# Designing a nanobody against MraZ

The target was MraZ, a bacterial transcriptional regulator. The site spanned a helical surface rich in basic side chains and the strands and loops beside it. The structures and binding changes described here are a computational model's predictions, not experimental observations.

Target sequence: MFSGAFRPKVDAKGRLAIPKQYRDQLDRGAVISIGPETVLTIYPKTEWDNLRDVLRSPLTATPEQRELSRAMSALAVPCEFDAQGRVTLSHEQRRLAGIEPESTTVVIGNQTVVEIWAEARWDSYSAGAFSNFTDNVNKVTRSI

Starting nanobody: EVQLVESGGGLVQAGGSLRLSCVASGIAVSTETMAWYRQPPGNERDWVATIVDELKAYADSVKGRFTVSRDNAKNTLYLQMNSLEPEDTATYYCWDNDDFIWGQGTLVTVSS

A model of the two together, with the target as the first chain:
Amino acid sequence: MFSGAFRPKVDAKGRLAIPKQYRDQLDRGAVISIGPETVLTIYPKTEWDNLRDVLRSPLTATPEQRELSRAMSALAVPCEFDAQGRVTLSHEQRRLAGIEPESTTVVIGNQTVVEIWAEARWDSYSAGAFSNFTDNVNKVTRSI
Amino acid sequence: EVQLVESGGGLVQAGGSLRLSCVASGIAVSTETMAWYRQPPGNERDWVATIVDELKAYADSVKGRFTVSRDNAKNTLYLQMNSLEPEDTATYYCWDNDDFIWGQGTLVTVSS
Repeated sequence: MFSGAFRPKVDAKGRLAIPKQYRDQLDRGAVISIGPETVLTIYPKTEWDNLRDVLRSPLTATPEQRELSRAMSALAVPCEFDAQGRVTLSHEQRRLAGIEPESTTVVIGNQTVVEIWAEARWDSYSAGAFSNFTDNVNKVTRSI
Repeated sequence: EVQLVESGGGLVQAGGSLRLSCVASGIAVSTETMAWYRQPPGNERDWVATIVDELKAYADSVKGRFTVSRDNAKNTLYLQMNSLEPEDTATYYCWDNDDFIWGQGTLVTVSS
């Protein structure tokens, strides 16, 4: 189970530190590929297997699901951590996700997966997604 | 139980050609997303090529020179490397993206 948010910097070679609490749950292996909104996503093996079963089912998979599976597989890279707990993002992955060299990212636990966002894309996305949350925070602040 | 065994590495002169093989057991290469990676001396592993179904994808640095293919009857993944350059010197690894299994690697050295 992945939860929380962190804001690490990616280095000039595309390496990004992943929190130890996430890495501890990825010891059976993981891949980094694309997810919704072109967000880079770390899929643990169990979640990758589930996704493959759905998208490549000979009984139920549509041509569109097969095409999506093919694209995600082509973009997938092994998620292996170096001695400093960093993963390397491919150049194509960084390009698709809008991650510039030496920029800040937002690394988010999303229950079964870990998401990696360019900071600007996360800030833009979350502004809309958190509108009700912002209103509730304002109400609590004024009631104190 | 899943094993990948690379072979075909060696010393080759710049401009030469070499074909790497990755023999699989415990899985069928025809149903897997398979890839080649390489690790230059003192550097991190770099993606080279991926094959999934009929789709073949290549890193920009090898496009037009390298070809990934497979022989389903021999359960073998291939990497044909042409017009080799000294920058292609690396240990080459076969990767099964669906089982998260690496081969042991085979060393390719490209000399001047």

Numbering runs sequentially along each chain, rather than by an antibody scheme. At the start, the binder's CDR1 and CDR2 lay against the target helix carrying Arg70 and Ser73, while CDR3 reached Val31, Lys45, Trp48 and Arg52. The binder's framework met the target's Arg15, Pro78 and Glu80. Each variant was made from the running best, initially the starting nanobody, and compared with it. Substituted residues always belong to the binder.

1. Asp98 to Arg reversed a charge in CDR3. The aspartate had formed a salt bridge with the target's Arg52 and backbone hydrogen bonds to Lys45 and Arg52. The variant was predicted to bind more weakly and was set aside. It had no reliable pose, but exchanging a salt bridge for neighbouring positive charges was plausibly costly in this background.

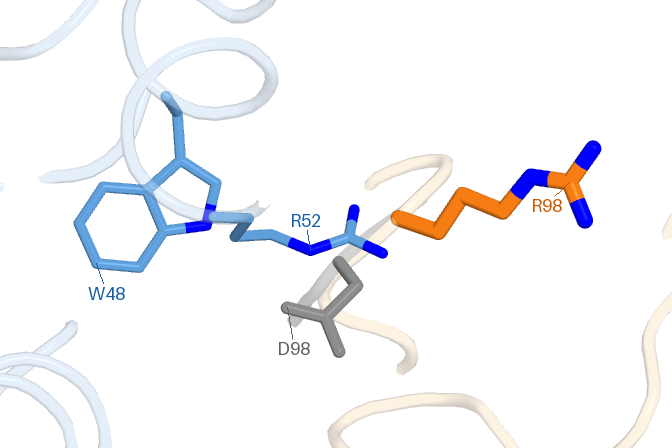
Asp98 to Arg near the target's Trp48 and Arg52, with the old side chain gray, the new one orange and target residues blue. In every panel, a dashed line is a polar contact in that particular model; the discussion ignores those that don't recur across predictions.

2. Thr33 to Ser, Trp95 to Phe and Asn97 to Leu came together. Thr33 had hydrogen-bonded to the target's Ser73, Trp95 had rested on Pro78, and Asn97 had grazed Val31, Trp48, Ser73 and Ala76. Computed binding went down, and the model could not place the binder with confidence. Trimming two contacting side chains may have loosened the fit, though no single substitution could be blamed.

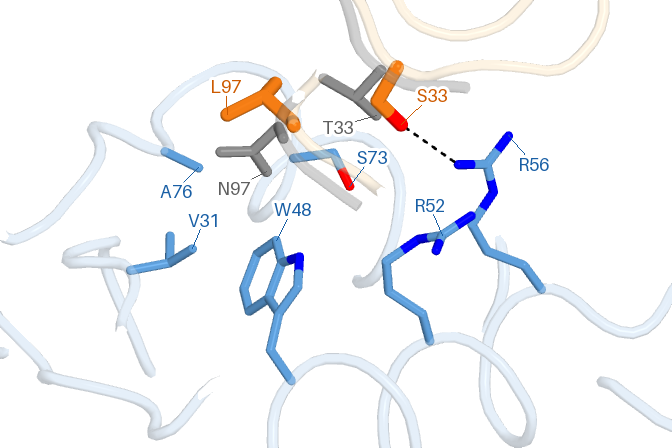
Asn97 to Leu and Thr33 to Ser, with target residues including Val31, Trp48, Ser73 and Ala76.

3. Asp98 to Lys, Asp99 to Ala and Phe100 to Thr altered consecutive CDR3 positions. Asp98 had paired with the target's Arg52, Asp99 had brushed Lys45, and Phe100 had filled a patch formed by Gly29, Ala30, Val31, Lys45 and Trp48. This variant came out behind in the prediction, with no dependable pose. It probably suffered from losing both acids near a basic surface, or from threonine being too short to cover the patch.

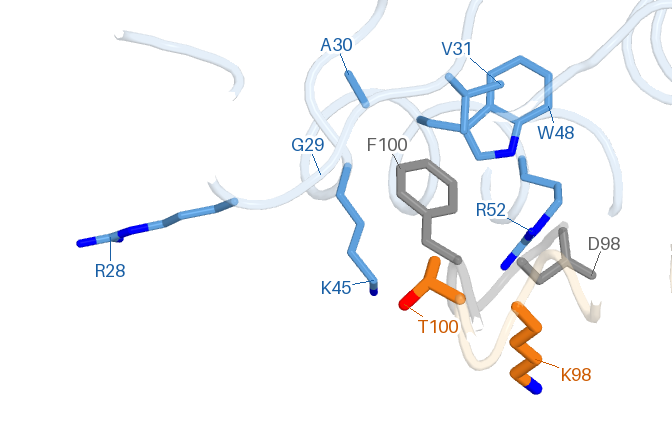
Phe100 to Thr and Asp98 to Lys, with target residues including Val31, Lys45, Trp48 and Arg52.

4. Asn97 to Glu and Phe100 to Asp replaced a light contact near the target's Trp48 and Ser73 and the ring lying against Val31 and Trp48. The prediction was for weaker binding, and the pose was uncertain. Carboxylates are expensive to bury, and these largely nonpolar surroundings probably offered too little in return.

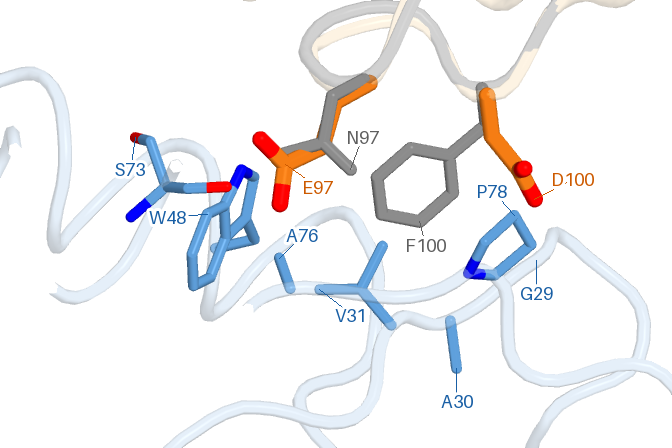
Phe100 to Asp and Asn97 to Glu, laid onto the earlier design's pose, near the target's Val31, Trp48 and Ser73.

5. Asn97 to Gln, Asp98 to Arg and Asp99 to Glu lengthened three CDR3 side chains. Asn97 had only skimmed the target around Trp48 and Ser73, Asp98 had bridged to Arg52, and Asp99 had brushed Lys45. The variant was predicted to bind more tightly and became the running best. Gln97 packed against Trp48 and Ser73 and hydrogen-bonded to the side chain and backbone of Ser73. Arg98 lay against Arg52 despite their like charges and kept the backbone bond to Lys45, which Glu99 still only grazed. Elsewhere, the binder's Glu54 gained a salt bridge to Arg70 and its Trp95 reached Val31, while its Thr33 stopped packing on Ser73. Since Arg98 alone had been unfavorable, the glutamine's longer reach was an attractive explanation, although this variant did not isolate it.

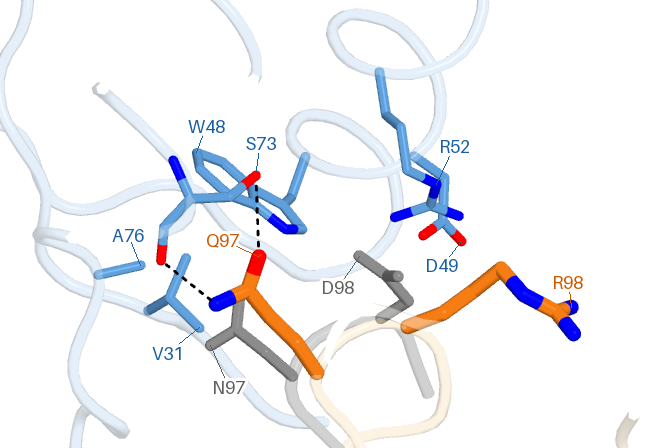
Asp98 to Arg and Asn97 to Gln, with target residues including Trp48, Asp49, Arg52 and Ser73.

6. Gln97 to Glu changed the amide that packed on the target's Trp48 and hydrogen-bonded to Ser73 into an acid. Computed binding fell sharply, and no convincing pose remained. Glutamate has nearly the same shape, so the likely problem was chemical: it would bury a charge and could not donate a hydrogen bond to a backbone carbonyl.

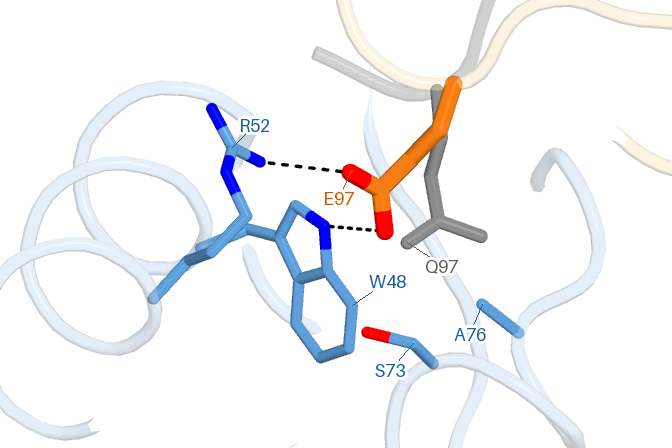
Gln97 to Glu among the target's Trp48, Arg52, Ser73 and Ala76.

7. Thr50 to Asp in CDR2 was paired with Arg98 to Gly. Thr50 had lightly touched the target's Ser73 and Ala74, while Arg98 had lain along Arg52 with its backbone bonded to Lys45. The pair came out far behind in the prediction, without a trustworthy pose. An acid beside uncharged residues, or a more flexible CDR3 stripped of its packing on Arg52, could have been responsible.

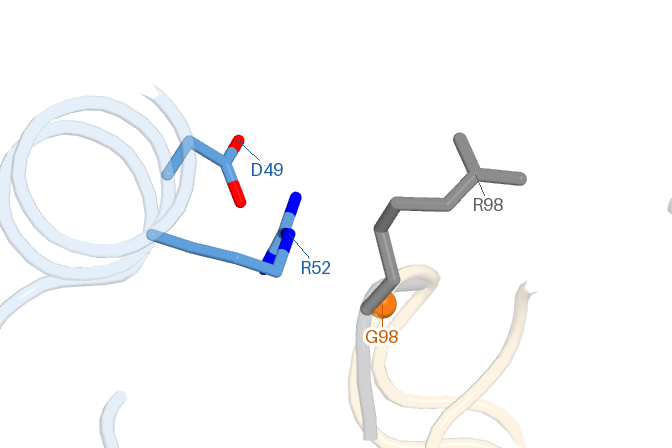
Arg98 to Gly, laid onto the earlier design's pose, near the target's Asp49 and Arg52.

8. Asp53 to Ser and Leu55 to Gly in CDR2 accompanied Gln97 to Leu. Asp53 had formed salt bridges with the target's Arg56, Arg66 and Arg70, the binder's Leu55 had grazed Arg70 and Ala74, and Gln97 had bonded to Ser73. Predicted binding was much weaker, and the binder's placement was unclear. Neither serine nor leucine could reproduce the polar interactions of the residue it replaced, which probably accounted for some of the loss.

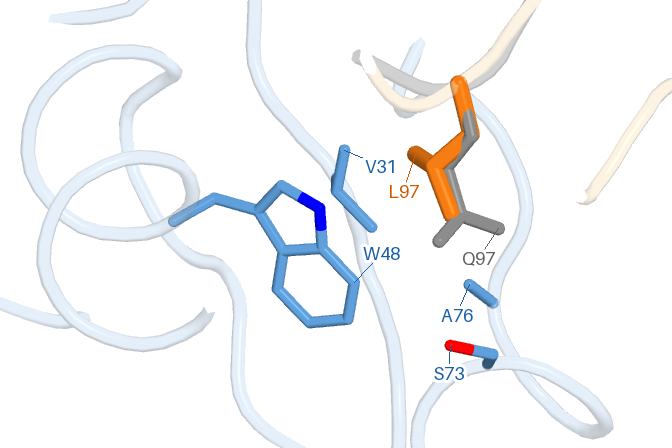
Gln97 to Leu among the target's Val31, Trp48, Ser73 and Ala76.

9. Asp53 to Gly and Glu54 to Leu removed adjacent CDR2 acids. The first had engaged the target's Arg56, Arg66 and Arg70, and the second Arg70. Computed binding dropped steeply, with no well-defined pose. With Gln97 intact this time, the result suggested that the arginine cluster needed a negative partner, though it did not separate the two acids.

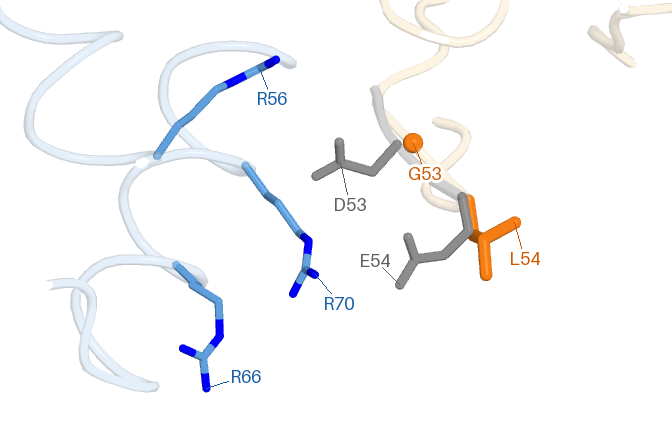
Asp53 to Gly and Glu54 to Leu beside the target's Arg56, Arg66 and Arg70.

10. Phe100 to Met exchanged the ring that lay on the target's Gly29, Ala30, Val31, Lys45 and Trp48 for a flexible chain. The variant came out ahead in the prediction and became the running best. Methionine packed on the same residues, so the contacts alone did not explain the gain. It may have followed the patch's contour more easily, while keeping the nonpolar bulk that threonine and aspartate lacked.

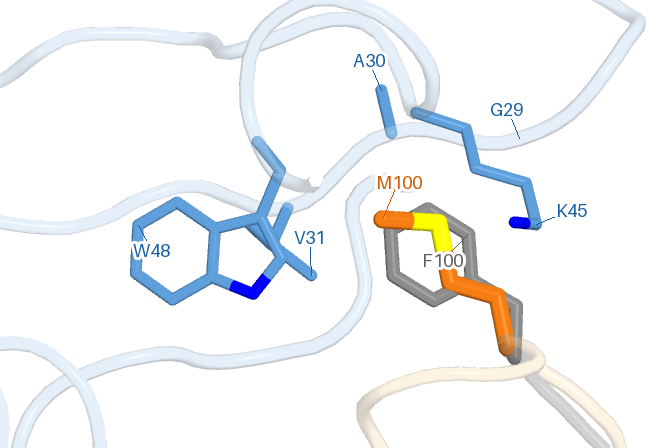
Phe100 to Met against the target's Gly29, Ala30, Val31, Lys45 and Trp48.

11. Glu99 to Ile replaced an acid that had only a glancing contact with the target's Lys45. The variant was predicted to bind far more weakly and could not be placed reliably. So small a contact hardly explained this. The acid may have contributed longer-range attraction to the basic surface, or the branched isoleucine may have disturbed the loop.

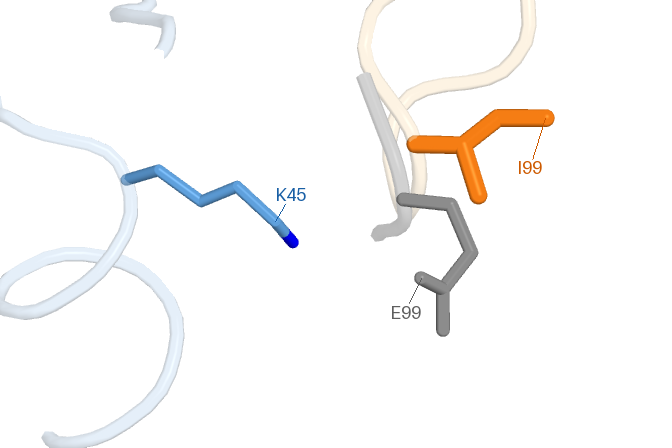
Glu99 to Ile near the target's Lys45.

12. Glu32 to Asp shortened a CDR1 side chain that had no persistent contact with the target. Computed binding went up, and this became the running best. Asp32 made no steady contact either, but the neighbouring Thr33 regained its packing on the target's Ser73. The effect was presumably indirect, perhaps a small adjustment of CDR1.

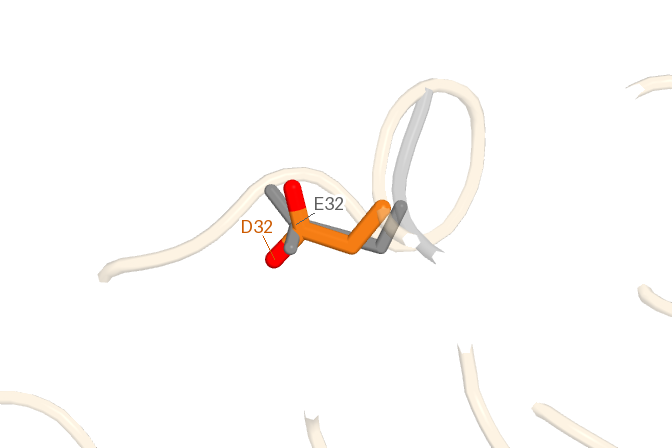
Glu32 to Asp, with no target residue close enough to be drawn.

13. Thr50 to Val, Asp53 to Gln and Trp95 to Gln were combined. Thr50 had brushed the target's Ala74, Asp53 had paired with Arg56 and Arg70, and Trp95 had covered Val31 and Pro78. The prediction put this variant far behind and gave no secure pose. Losing either the charge at 53 or the broad nonpolar ring at 95 could have been costly, and their shares were unresolved.

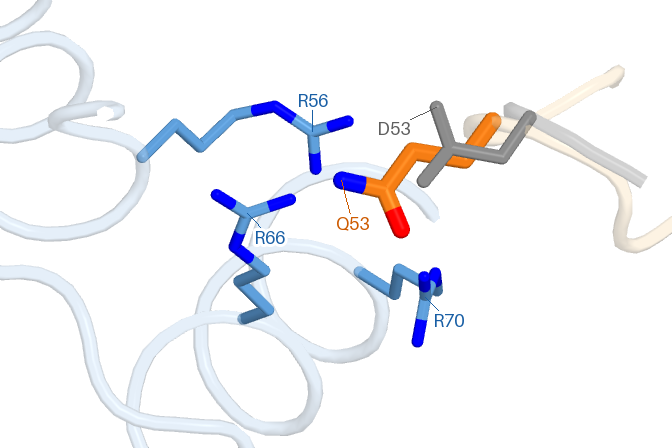
Asp53 to Gln, laid onto the earlier design's pose, beside the target's Arg56, Arg66 and Arg70.

14. Thr33 to Pro altered the CDR1 residue packed against the target's Ser73. Computed binding was essentially unchanged, and the running best kept its threonine. Proline packed on Ser73 too, suggesting that a compact side chain sufficed here and the hydroxyl was dispensable.

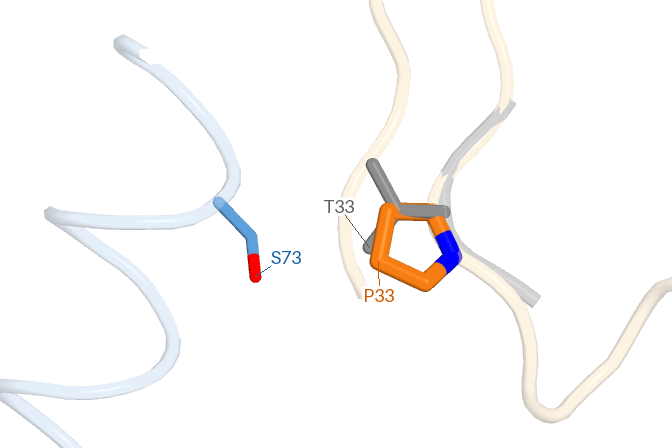
Thr33 to Pro against the target's Ser73.

15. Val52 to Ile added a carbon to a CDR2 side chain nestled against the target's Arg70, Ser73 and Ala74. Much weaker binding was predicted. Isoleucine still touched Ser73 and Ala74 but no longer packed on Arg70, and the binder's Gln97 lost a hydrogen bond it had by then formed with the target's Trp48. The space was probably snug enough that extra bulk shifted the binder against the helix.

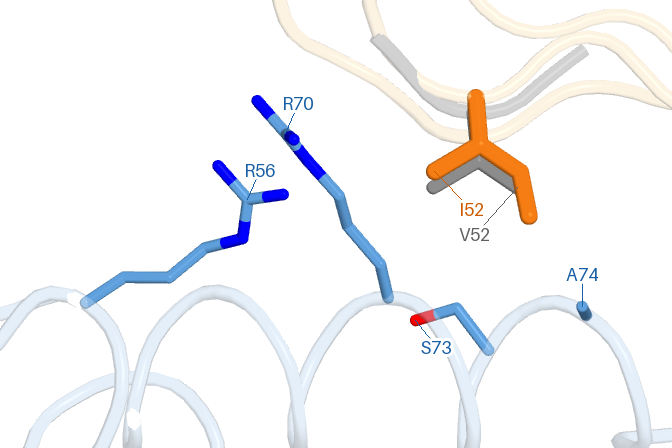
Val52 to Ile among the target's Arg56, Arg70, Ser73 and Ala74.

16. Val52 to Gly and Arg98 to Ser shrank two side chains. The valine had packed on the target's Arg70, Ser73 and Ala74, and the arginine on the target's Arg52. Computed binding went down heavily, leaving the pose in doubt. Serine removed the like-charge pairing, but any relief was apparently outweighed by lost packing at one or both positions.

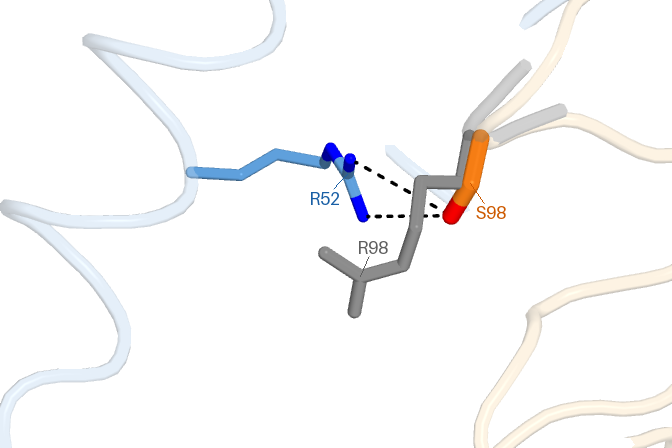
Arg98 to Ser beside the target's Arg52.

17. Met34 to Leu in CDR1 and Ala57 to Val in CDR2 changed residues with no lasting target contact. This variant was predicted to bind more tightly and took over as the running best. Leu34 still made no steady contact, while Val57 just reached the target's Ala74. That touch explained little; better support for the loops was possible, and neither substitution could be credited alone.

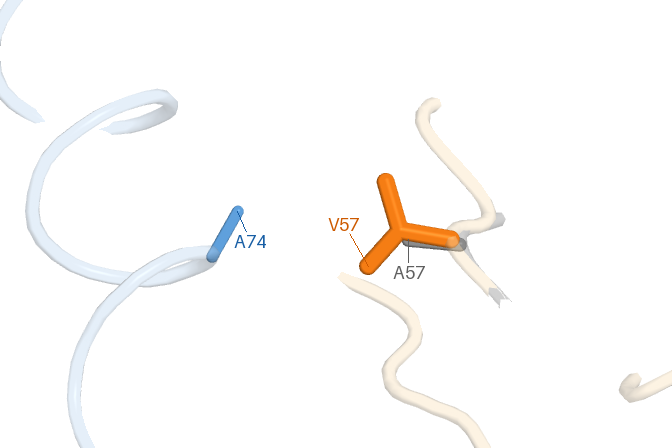
Ala57 to Val near the target's Ala74.

18. Asp53 to Tyr, Gln97 to Leu and Arg98 to Tyr came together. Asp53 had bridged to the target's Arg56 and Arg70, Gln97 had hydrogen-bonded to Trp48 and Ser73, and Arg98 had packed on Arg52. The variant came out far behind in the prediction, despite many new contacts. Tyr53 met the target's Pro58 and Leu55 backbone, Leu97 packed on its Val31, Trp48, Ser73 and Ala76, and Tyr98 lay on its Arg52, Leu55 and Arg56. The binder's Asp32 and Glu99 also gained salt bridges to Arg56 and Arg52, respectively. These apparently could not replace the Asp53 salt bridges and the Gln97 bonds to Ser73.

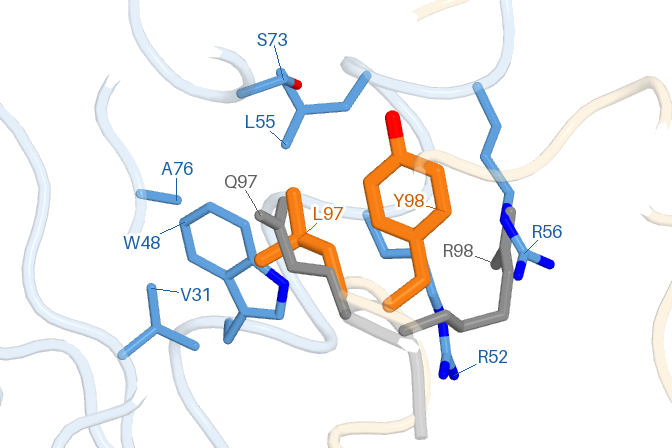
Gln97 to Leu and Arg98 to Tyr, with target residues including Trp48, Arg52, Arg56 and Ser73.

The best design overall was variant 17, which carried Asp32, Leu34, Val57, Gln97, Arg98, Glu99 and Met100. It was predicted to bind far more tightly than the starting nanobody, with a confidently modelled interface.

Final nanobody: EVQLVESGGGLVQAGGSLRLSCVASGIAVSTDTLAWYRQPPGNERDWVATIVDELKVYADSVKGRFTVSRDNAKNTLYLQMNSLEPEDTATYYCWDQREMIWGQGTLVTVSS

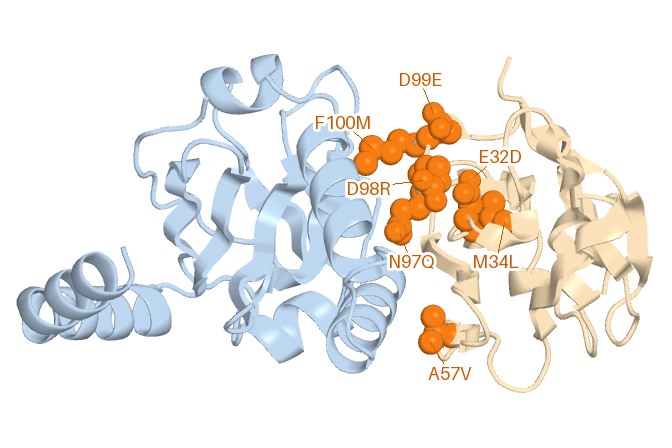
The whole final complex, with the target pale blue, the binder pale orange and the side chains that differ from the start as orange spheres.

For this target, the predictions favored an acid at binder position 53 facing Arg56 and Arg70, although that acid was only ever replaced alongside other residues. They favored valine at 52 against the neighbouring helix, a neutral amide at 97 long enough to reach Trp48 and Ser73, and a sizeable nonpolar side chain at 100, preferably methionine, on the patch around Val31. Position 33 accepted either threonine or proline. Arginine at 98 was favored only in company with Gln97 and Glu99, and the shorter acid was preferred at 32. The final interface also retained the binder's Tyr37, Trp95 and Trp102 on the target's Pro78, with salt bridges from the binder's Glu44 and Arg45 to the target's Arg15 and Glu80; of these binder residues, only Trp95 was varied.

The predictions argued against a charge at 97, small polar residues at 100, extra bulk at 52, isoleucine at 99 and stripping the acids from CDR2. Added contact surface did not appear to make up for losing well-matched charges and hydrogen bonds.